Our target was a bacterial transcriptional regulator of the MerR family. Its site ran along the helices near the C-terminus and reached across to helices and loops nearer the N-terminus.

The target sequence: MNSQKYSIGQLAKASGCKVETVHYYEKIGLMPEPSRTVGGHRVYALSHIKRLNFIRRSRDLGFKIEQIKDLLKFIDEPDHYCGEVKAMAMQQARVVQEKIDDLQRLQLALNEMVNQCKGSNYSIDDCPIVDALFTNKS

The starting design, a 65-residue minibinder with two helices joined by a loop: SPASIKVIEAIVIISAITAKLLRDKIDYLEDDPGDDNKDERKGAKRGLKEAERDLKMFQRKLAAQ

Predicted complex (target, then binder):
Amino acid sequence: MNSQKYSIGQLAKASGCKVETVHYYEKIGLMPEPSRTVGGHRVYALSHIKRLNFIRRSRDLGFKIEQIKDLLKFIDEPDHYCGEVKAMAMQQARVVQEKIDDLQRLQLALNEMVNQCKGSNYSIDDCPIVDALFTNKS
Amino acid sequence: SPASIKVIEAIVIISAITAKLLRDKIDYLEDDPGDDNKDERKGAKRGLKEAERDLKMFQRKLAAQ
């Protein structure tokens, strides 16, 4: 049992984000509304640190906020959502693959530009890259 | 020149892909307005405008060949 209490500043620091980020996540329901001290200050437990870390790491994997809400339901009720977690991960893998394909197309286009320039022994006046970039028709 | 035309074609592809990647990045960054990413969003939006401008310019150059 973990009984240690944390301030909002300690929570934000432990998760590598700003206090404003914690406030926003509470506003939109990603983070639960915390308990408060007699003086009205927010009080957090280790579970809040773990939840915030999960949210931040899920953002790093490219999940959008609504997808993270669904992932958090799996944490809260995991037996009901195992197939949905798999489906979400498969969708994200497809998004990543599309980016890989786009980057490969970019690499091929850059290689084509390189292949059009015959190297350092040619005059810059004869370089098709320079000609393409600086020749204008008015 | 045929070599210059191939370079222009490559620049069109590069500009189009760059614009697509920047739109995806902006969409990702804007999805979480609570994240501290205002400078990154501004940079991506400026880059997108530049890529879209280049795309239009080099498409015109290609059509004029």

The structures and effects described here all came from computational prediction, and none was tested in the laboratory. Each variant was built on the current lead, initially the starting design, and compared with it.

The first substitution, K6S, was predicted to weaken binding greatly. Lys6, in the binder's first helix, had rested against the target's Gln116. Serine may have been too short to do the same, but the variant could not be placed reliably on the target, so the cause remained uncertain.

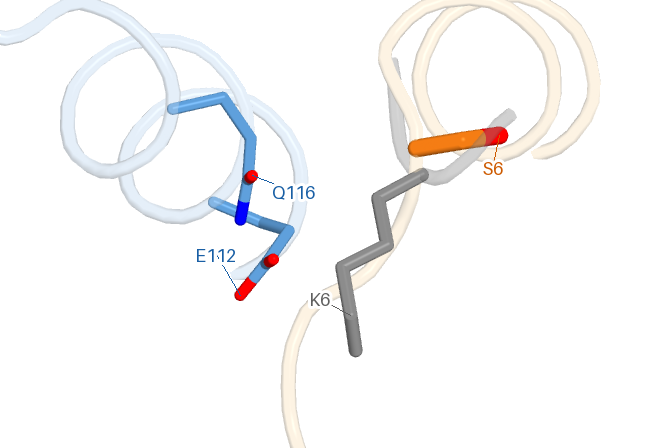
K6S laid onto the earlier pose near Glu112 and Gln116, with the old side chain gray, the new one orange and target residues blue. These views use one predicted model apiece and draw its polar contacts as dashes; the description keeps to bonds found in a majority of the models.

L21M, further along that helix, was also predicted to weaken binding severely. Leu21 had only grazed the target's Asp102 and Leu103, and methionine gave no trustworthy bound arrangement. Such light contacts did not explain so large a loss.

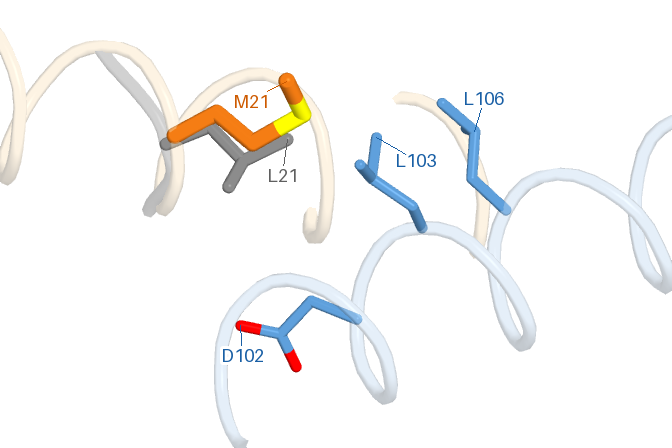
L21M laid onto the earlier pose, beside target residues Asp102, Leu103 and Leu106.

Pairing I17M with D27E left predicted binding about the same. In the first helix, Met17 kept isoleucine's contacts with the target's Asp102 and Arg105 but lost Leu106, while Glu27 preserved a salt bridge to the target's Lys64. The binder's Asp24 also came close to the similarly charged Asp102. Neither substitution was kept.

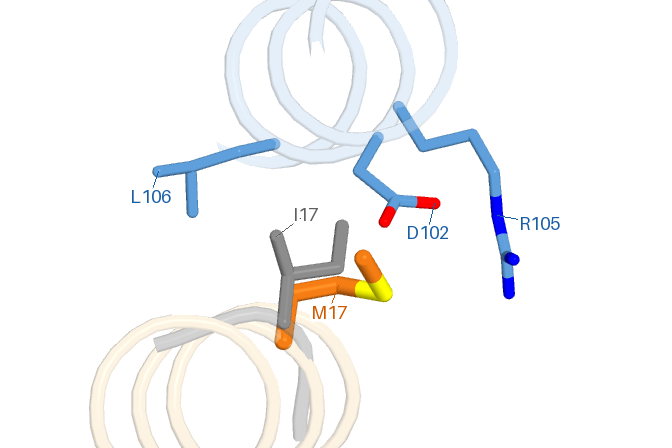
I17M with target residues Asp102, Arg105 and Leu106.

S4D together with D36H was predicted to weaken binding. Near the binder's N-terminus, Ser4 had hydrogen-bonded to the target's Asp131, whereas aspartate put two negative charges side by side. In the loop, His36 gave up a salt bridge to the target's Lys18, and neighbouring residues lost contacts with its Thr21, Tyr24 and Tyr25. Either substitution could have been responsible.

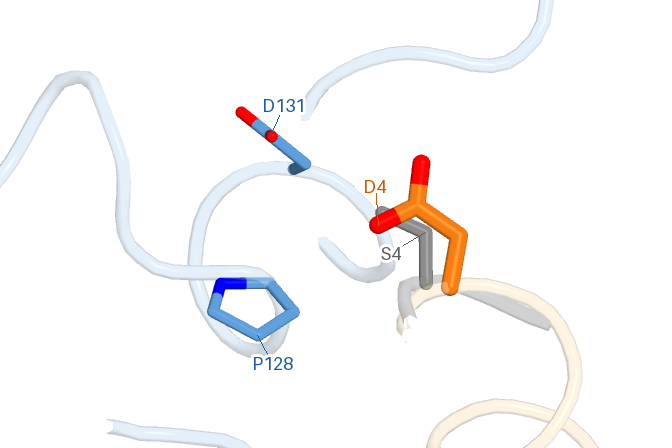
S4D with target residues Pro128 and Asp131.

For L21R with D31E, the prediction was much weaker binding. Asp31, at the end of the first helix, had formed a salt bridge with the target's Arg59, lain against its Lys64 and Ile65, and hydrogen-bonded to the Ile65 backbone. The variant had no dependable placement, and the effect of lengthening this acid could not be separated from that of putting a charge at position 21.

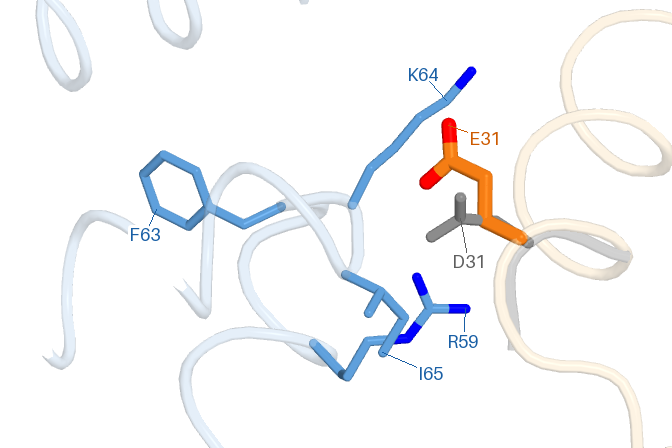
D31E laid onto the earlier pose, among target residues Arg59, Phe63, Lys64 and Ile65.

D27E on its own made no appreciable difference to predicted binding. Both acids paired with the target's Lys64, whose flexible side chain presumably accommodated the extra length. The starting design remained the current lead.

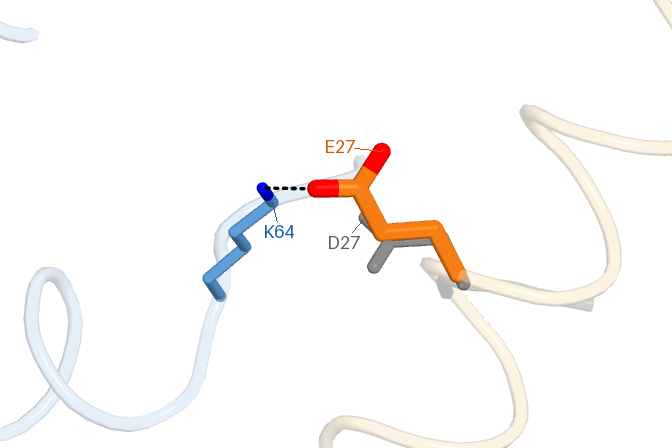
D27E beside the target's Lys64.

Next came I11L, which was predicted to strengthen binding. Ile11, in the first helix, had packed against the target's Met113; leucine held that contact and also reached its Leu133. Moving the side chain's branch one carbon outward apparently suited this hydrophobic patch, and the variant became the current lead.

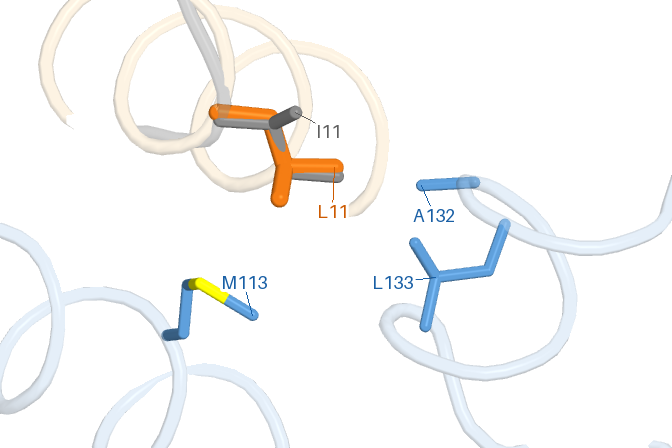
I11L with target residues Met113, Ala132 and Leu133.

In the binder's loop, D32L was predicted to weaken binding sharply. Asp32 had nestled among the target's Tyr25, Arg59 and Ile65, making a hydrogen bond to the tyrosine and a salt bridge to the arginine. Leucine, capable of neither, merely brushed Arg59. The binder's Tyr28 and Asp31 lost contacts too, suggesting that the aspartate helped seat this whole region.

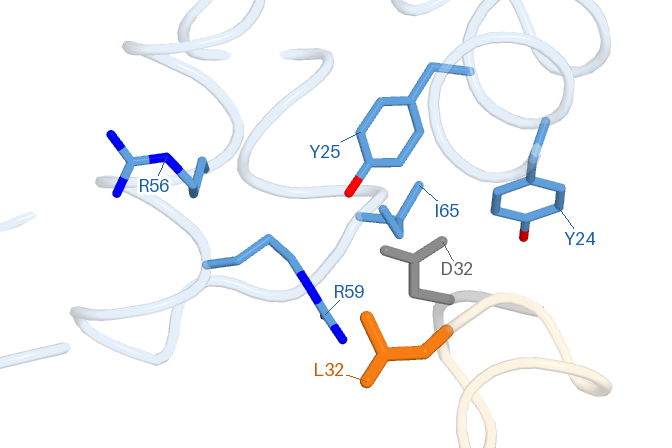
D32L with target residues Tyr24, Tyr25, Arg56, Arg59 and Ile65.

Combining L11F and Y28R was predicted to weaken binding. Phe11 touched the same target residues as leucine. Late in the first helix, Arg28 kept a hydrogen bond from its own backbone to the target's Arg59, but lost tyrosine's packing against Arg59 and Gly62 and its bond to the Arg59 backbone. Loop contacts shifted as well. This pointed toward position 28, although phenylalanine's bulk could also have contributed.

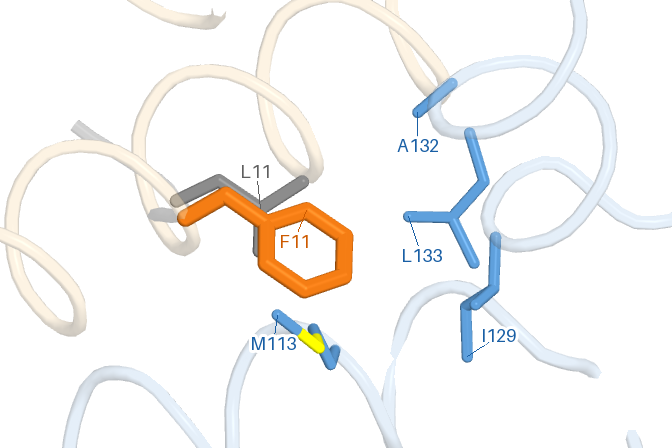
L11F with target residues Met113, Ile129, Ala132 and Leu133.

The charge reversal K20D was predicted to weaken binding by a wide margin. Lys20, in the first helix, had lain against the target's Asp102 and formed a salt bridge with it. Aspartate made no lasting contact with the target, probably because it was both shorter and repelled by that acid.

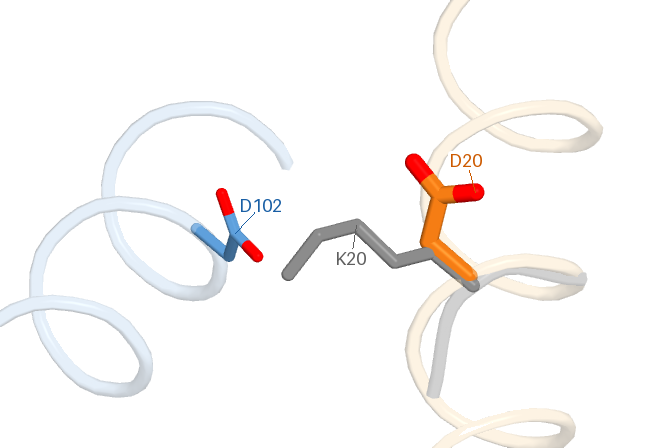
K20D beside the target's Asp102.

With S4R, binding was predicted to strengthen. Where serine had offered a hydrogen bond to the target's Asp131, arginine formed a salt bridge. It also hydrogen-bonded to the target backbone at Asp131, Thr135 and Lys137, bonded to the Thr135 side chain and leaned on Lys137. Its reach and positive, hydrogen-donating tip seemed well matched to the target's C-terminal tail. Arg4 joined Leu11 in the current lead.

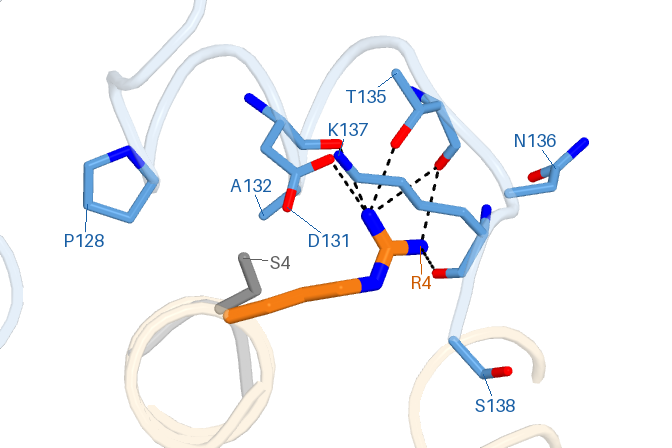
S4R with target residues including Asp131, Thr135 and Lys137.

One helical turn along, I8L left predicted binding essentially unchanged. Leucine sat more fully against the target's Ala132, which isoleucine had only skimmed in the current lead, but this brought no evident benefit and Ile8 stayed.

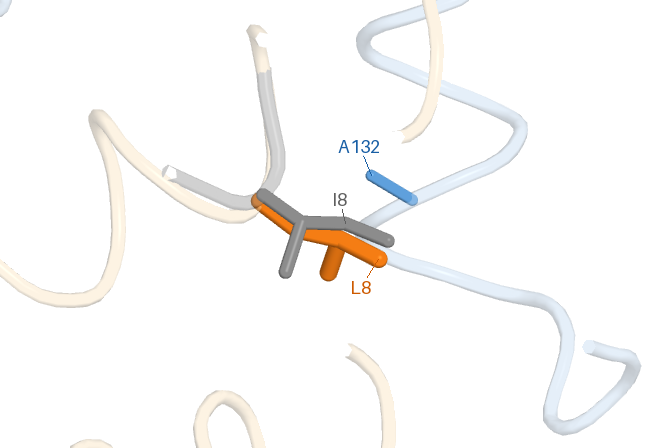
I8L beside the target's Ala132.

I17V was likewise predicted to have little effect on binding. The smaller valine still met the target's Asp102 and Arg105 but no longer reached Leu106. As with methionine earlier, that contact appeared dispensable. Ile17 was retained.

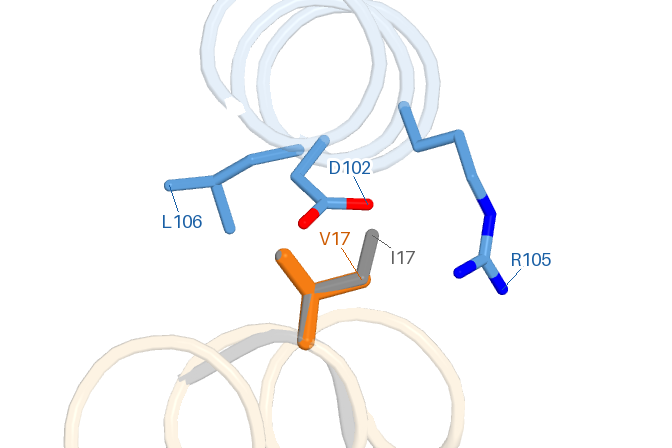
I17V with target residues Asp102, Arg105 and Leu106.

D31Q was predicted to weaken binding. Glutamine preserved the contacts with the target's Lys64 and Ile65, but replaced the salt bridge to its Arg59 with a hydrogen bond. The adjoining binder loop also rearranged its contacts, losing the bond from Gly34 to the target's Thr21. The negative charge at position 31 therefore seemed to matter.

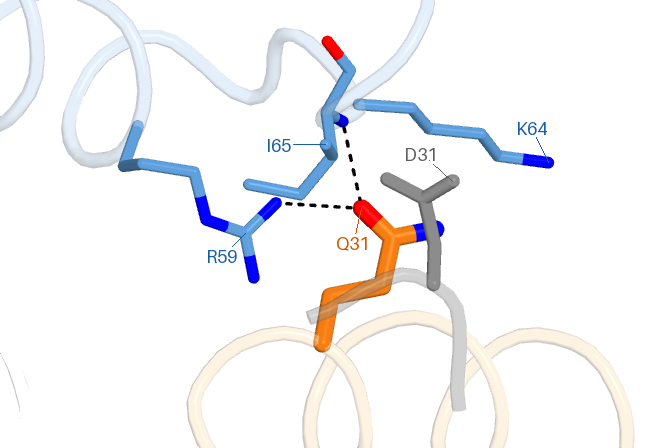
D31Q with target residues Arg59, Lys64 and Ile65.

On the binder's second helix, F58W produced no clear change in predicted binding. Phenylalanine had rested on the target's Leu133, and tryptophan covered its Ala132 as well, while the binder's Lys61 lost a hydrogen bond to the Ala132 backbone. Gain and loss may have cancelled, and the substitution was not carried forward.

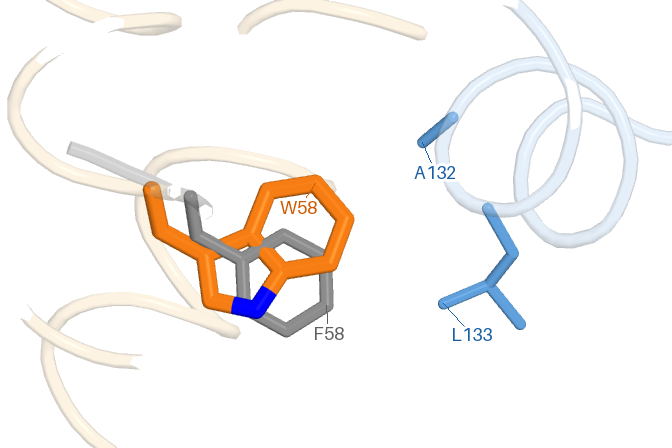
F58W with target residues Ala132 and Leu133.

The variant carrying Y28F and D35G was predicted to strengthen binding. Phe28 kept the packing against the target's Arg59 and Gly62, along with its own backbone hydrogen bond, but lacked the hydroxyl that had bonded to the Arg59 backbone. In the loop, Gly35 surrendered a salt bridge to the target's Arg56. These losses did not explain the gain. Glycine might have eased the loop's conformation, but neither substitution was tried alone. Both entered the current lead.

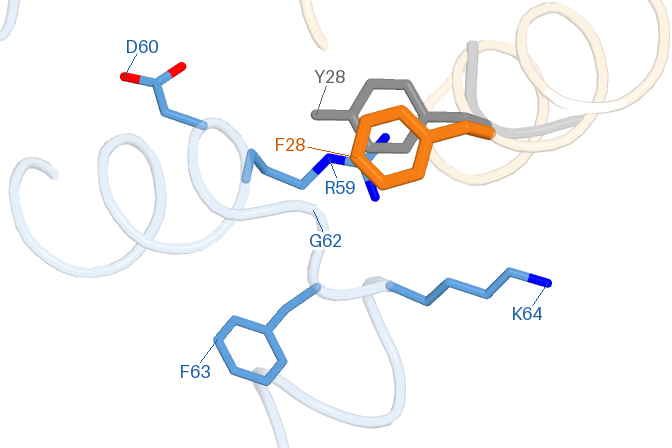
Y28F with target residues Arg59, Asp60, Gly62, Phe63 and Lys64.

K20E with F28E was predicted to weaken binding drastically. Glu20, like aspartate before it, lost the pairing with the target's Asp102. Glu28 found a salt bridge to the target's Lys99 but left Arg59 and Gly62, and the binder's Asp31 lost its bridge to Arg59. The earlier K20D result suggested that the charge reversal could account for much of this, though removing the ring may have added to it.

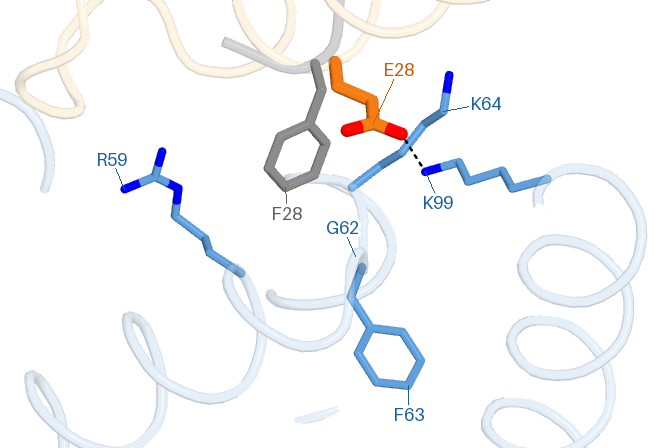
F28E with target residues Arg59, Gly62, Phe63, Lys64 and Lys99.

I13E with K25E, both in the first helix, left predicted binding roughly where it was. Glu13 maintained isoleucine's contact with the target's Ala109 and added a salt bridge to its Arg105, while position 25 had no persistent partner before or after. The new ion pair perhaps only repaid the cost of drawing the charges away from water. The current lead stood.

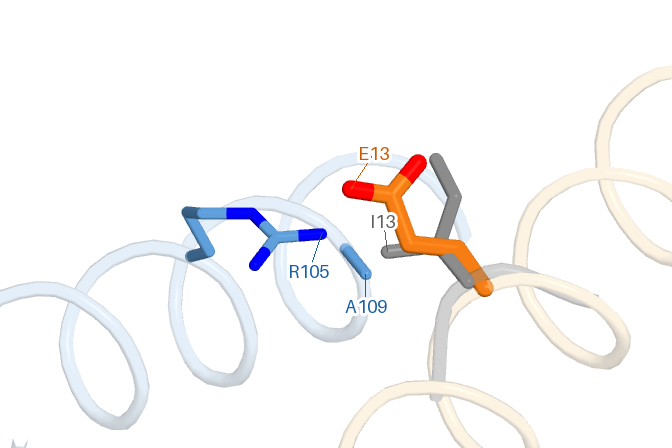
I13E with target residues Arg105 and Ala109.

Back in the loop, D32H was predicted to weaken binding. Histidine still lay against the target's Arg59 and Ile65, but lost the salt bridge to Arg59 and the hydrogen bond to Tyr25. The binder's Gly34 and Asp36 also lost their respective bonds to the target's Thr21 and Lys18. As with leucine, the missing carboxylate was the likely cause, and Asp32 stayed.

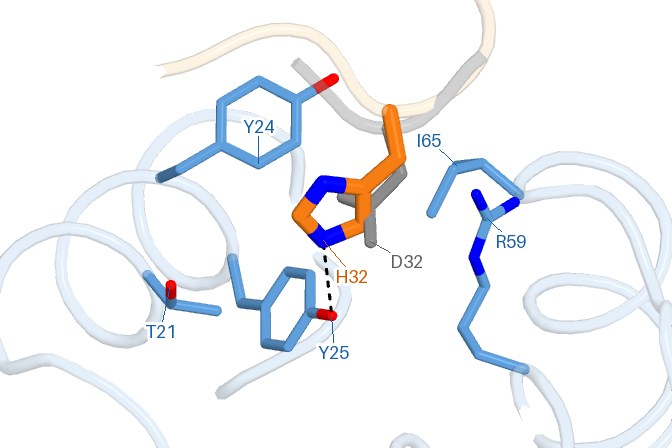
D32H with target residues Thr21, Tyr24, Tyr25, Arg59 and Ile65.

The best design overall thus carried S4R, I11L, Y28F and D35G. It was predicted to bind far more strongly than the starting design, and its interface was modelled with confidence.

Its sequence: SPARIKVIEALVIISAITAKLLRDKIDFLEDDPGGDNKDERKGAKRGLKEAERDLKMFQRKLAAQ

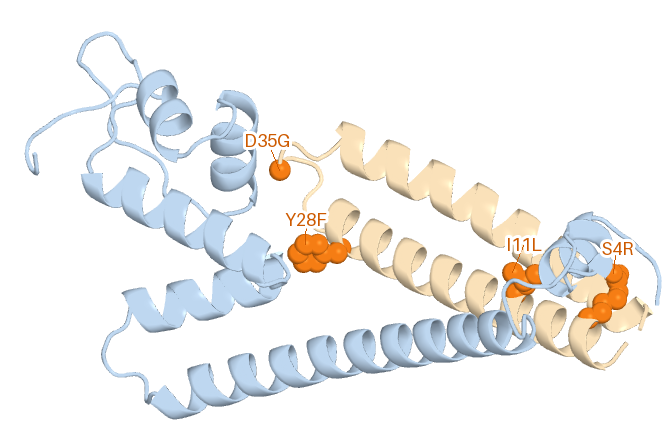
The whole final complex, with the target pale blue, the binder pale orange and the side chains that differ from the start as orange spheres.

So what did this target want from a binder? Along the first helix, the predictions favored a hydrophobic face, with the binder's Val7, Ala10, Leu11 and Ile14 meeting the target surface around Ala109, Met113 and Leu133. They favored positive charges on either side of that face: arginine at position 4 for the target's Asp131 and tail, and lysine at 20 for its Asp102. Around the target's Arg59, they preferred an aromatic ring at binder position 28 and aspartates at 31 and 32, with Phe28 and Gly35 doing well as a pair.

The predictions tolerated the substitutions tried at binder positions 8, 13, 17, 25, 27 and 58 without rewarding them, even when contacts were added. They argued against an acid at 20, against removing the charge at 31 or 32 and, less certainly because those variants carried other changes, against an acid at 4 or a charged side chain at 28. They also favored keeping Lys6 and Leu21, modest as their contacts looked.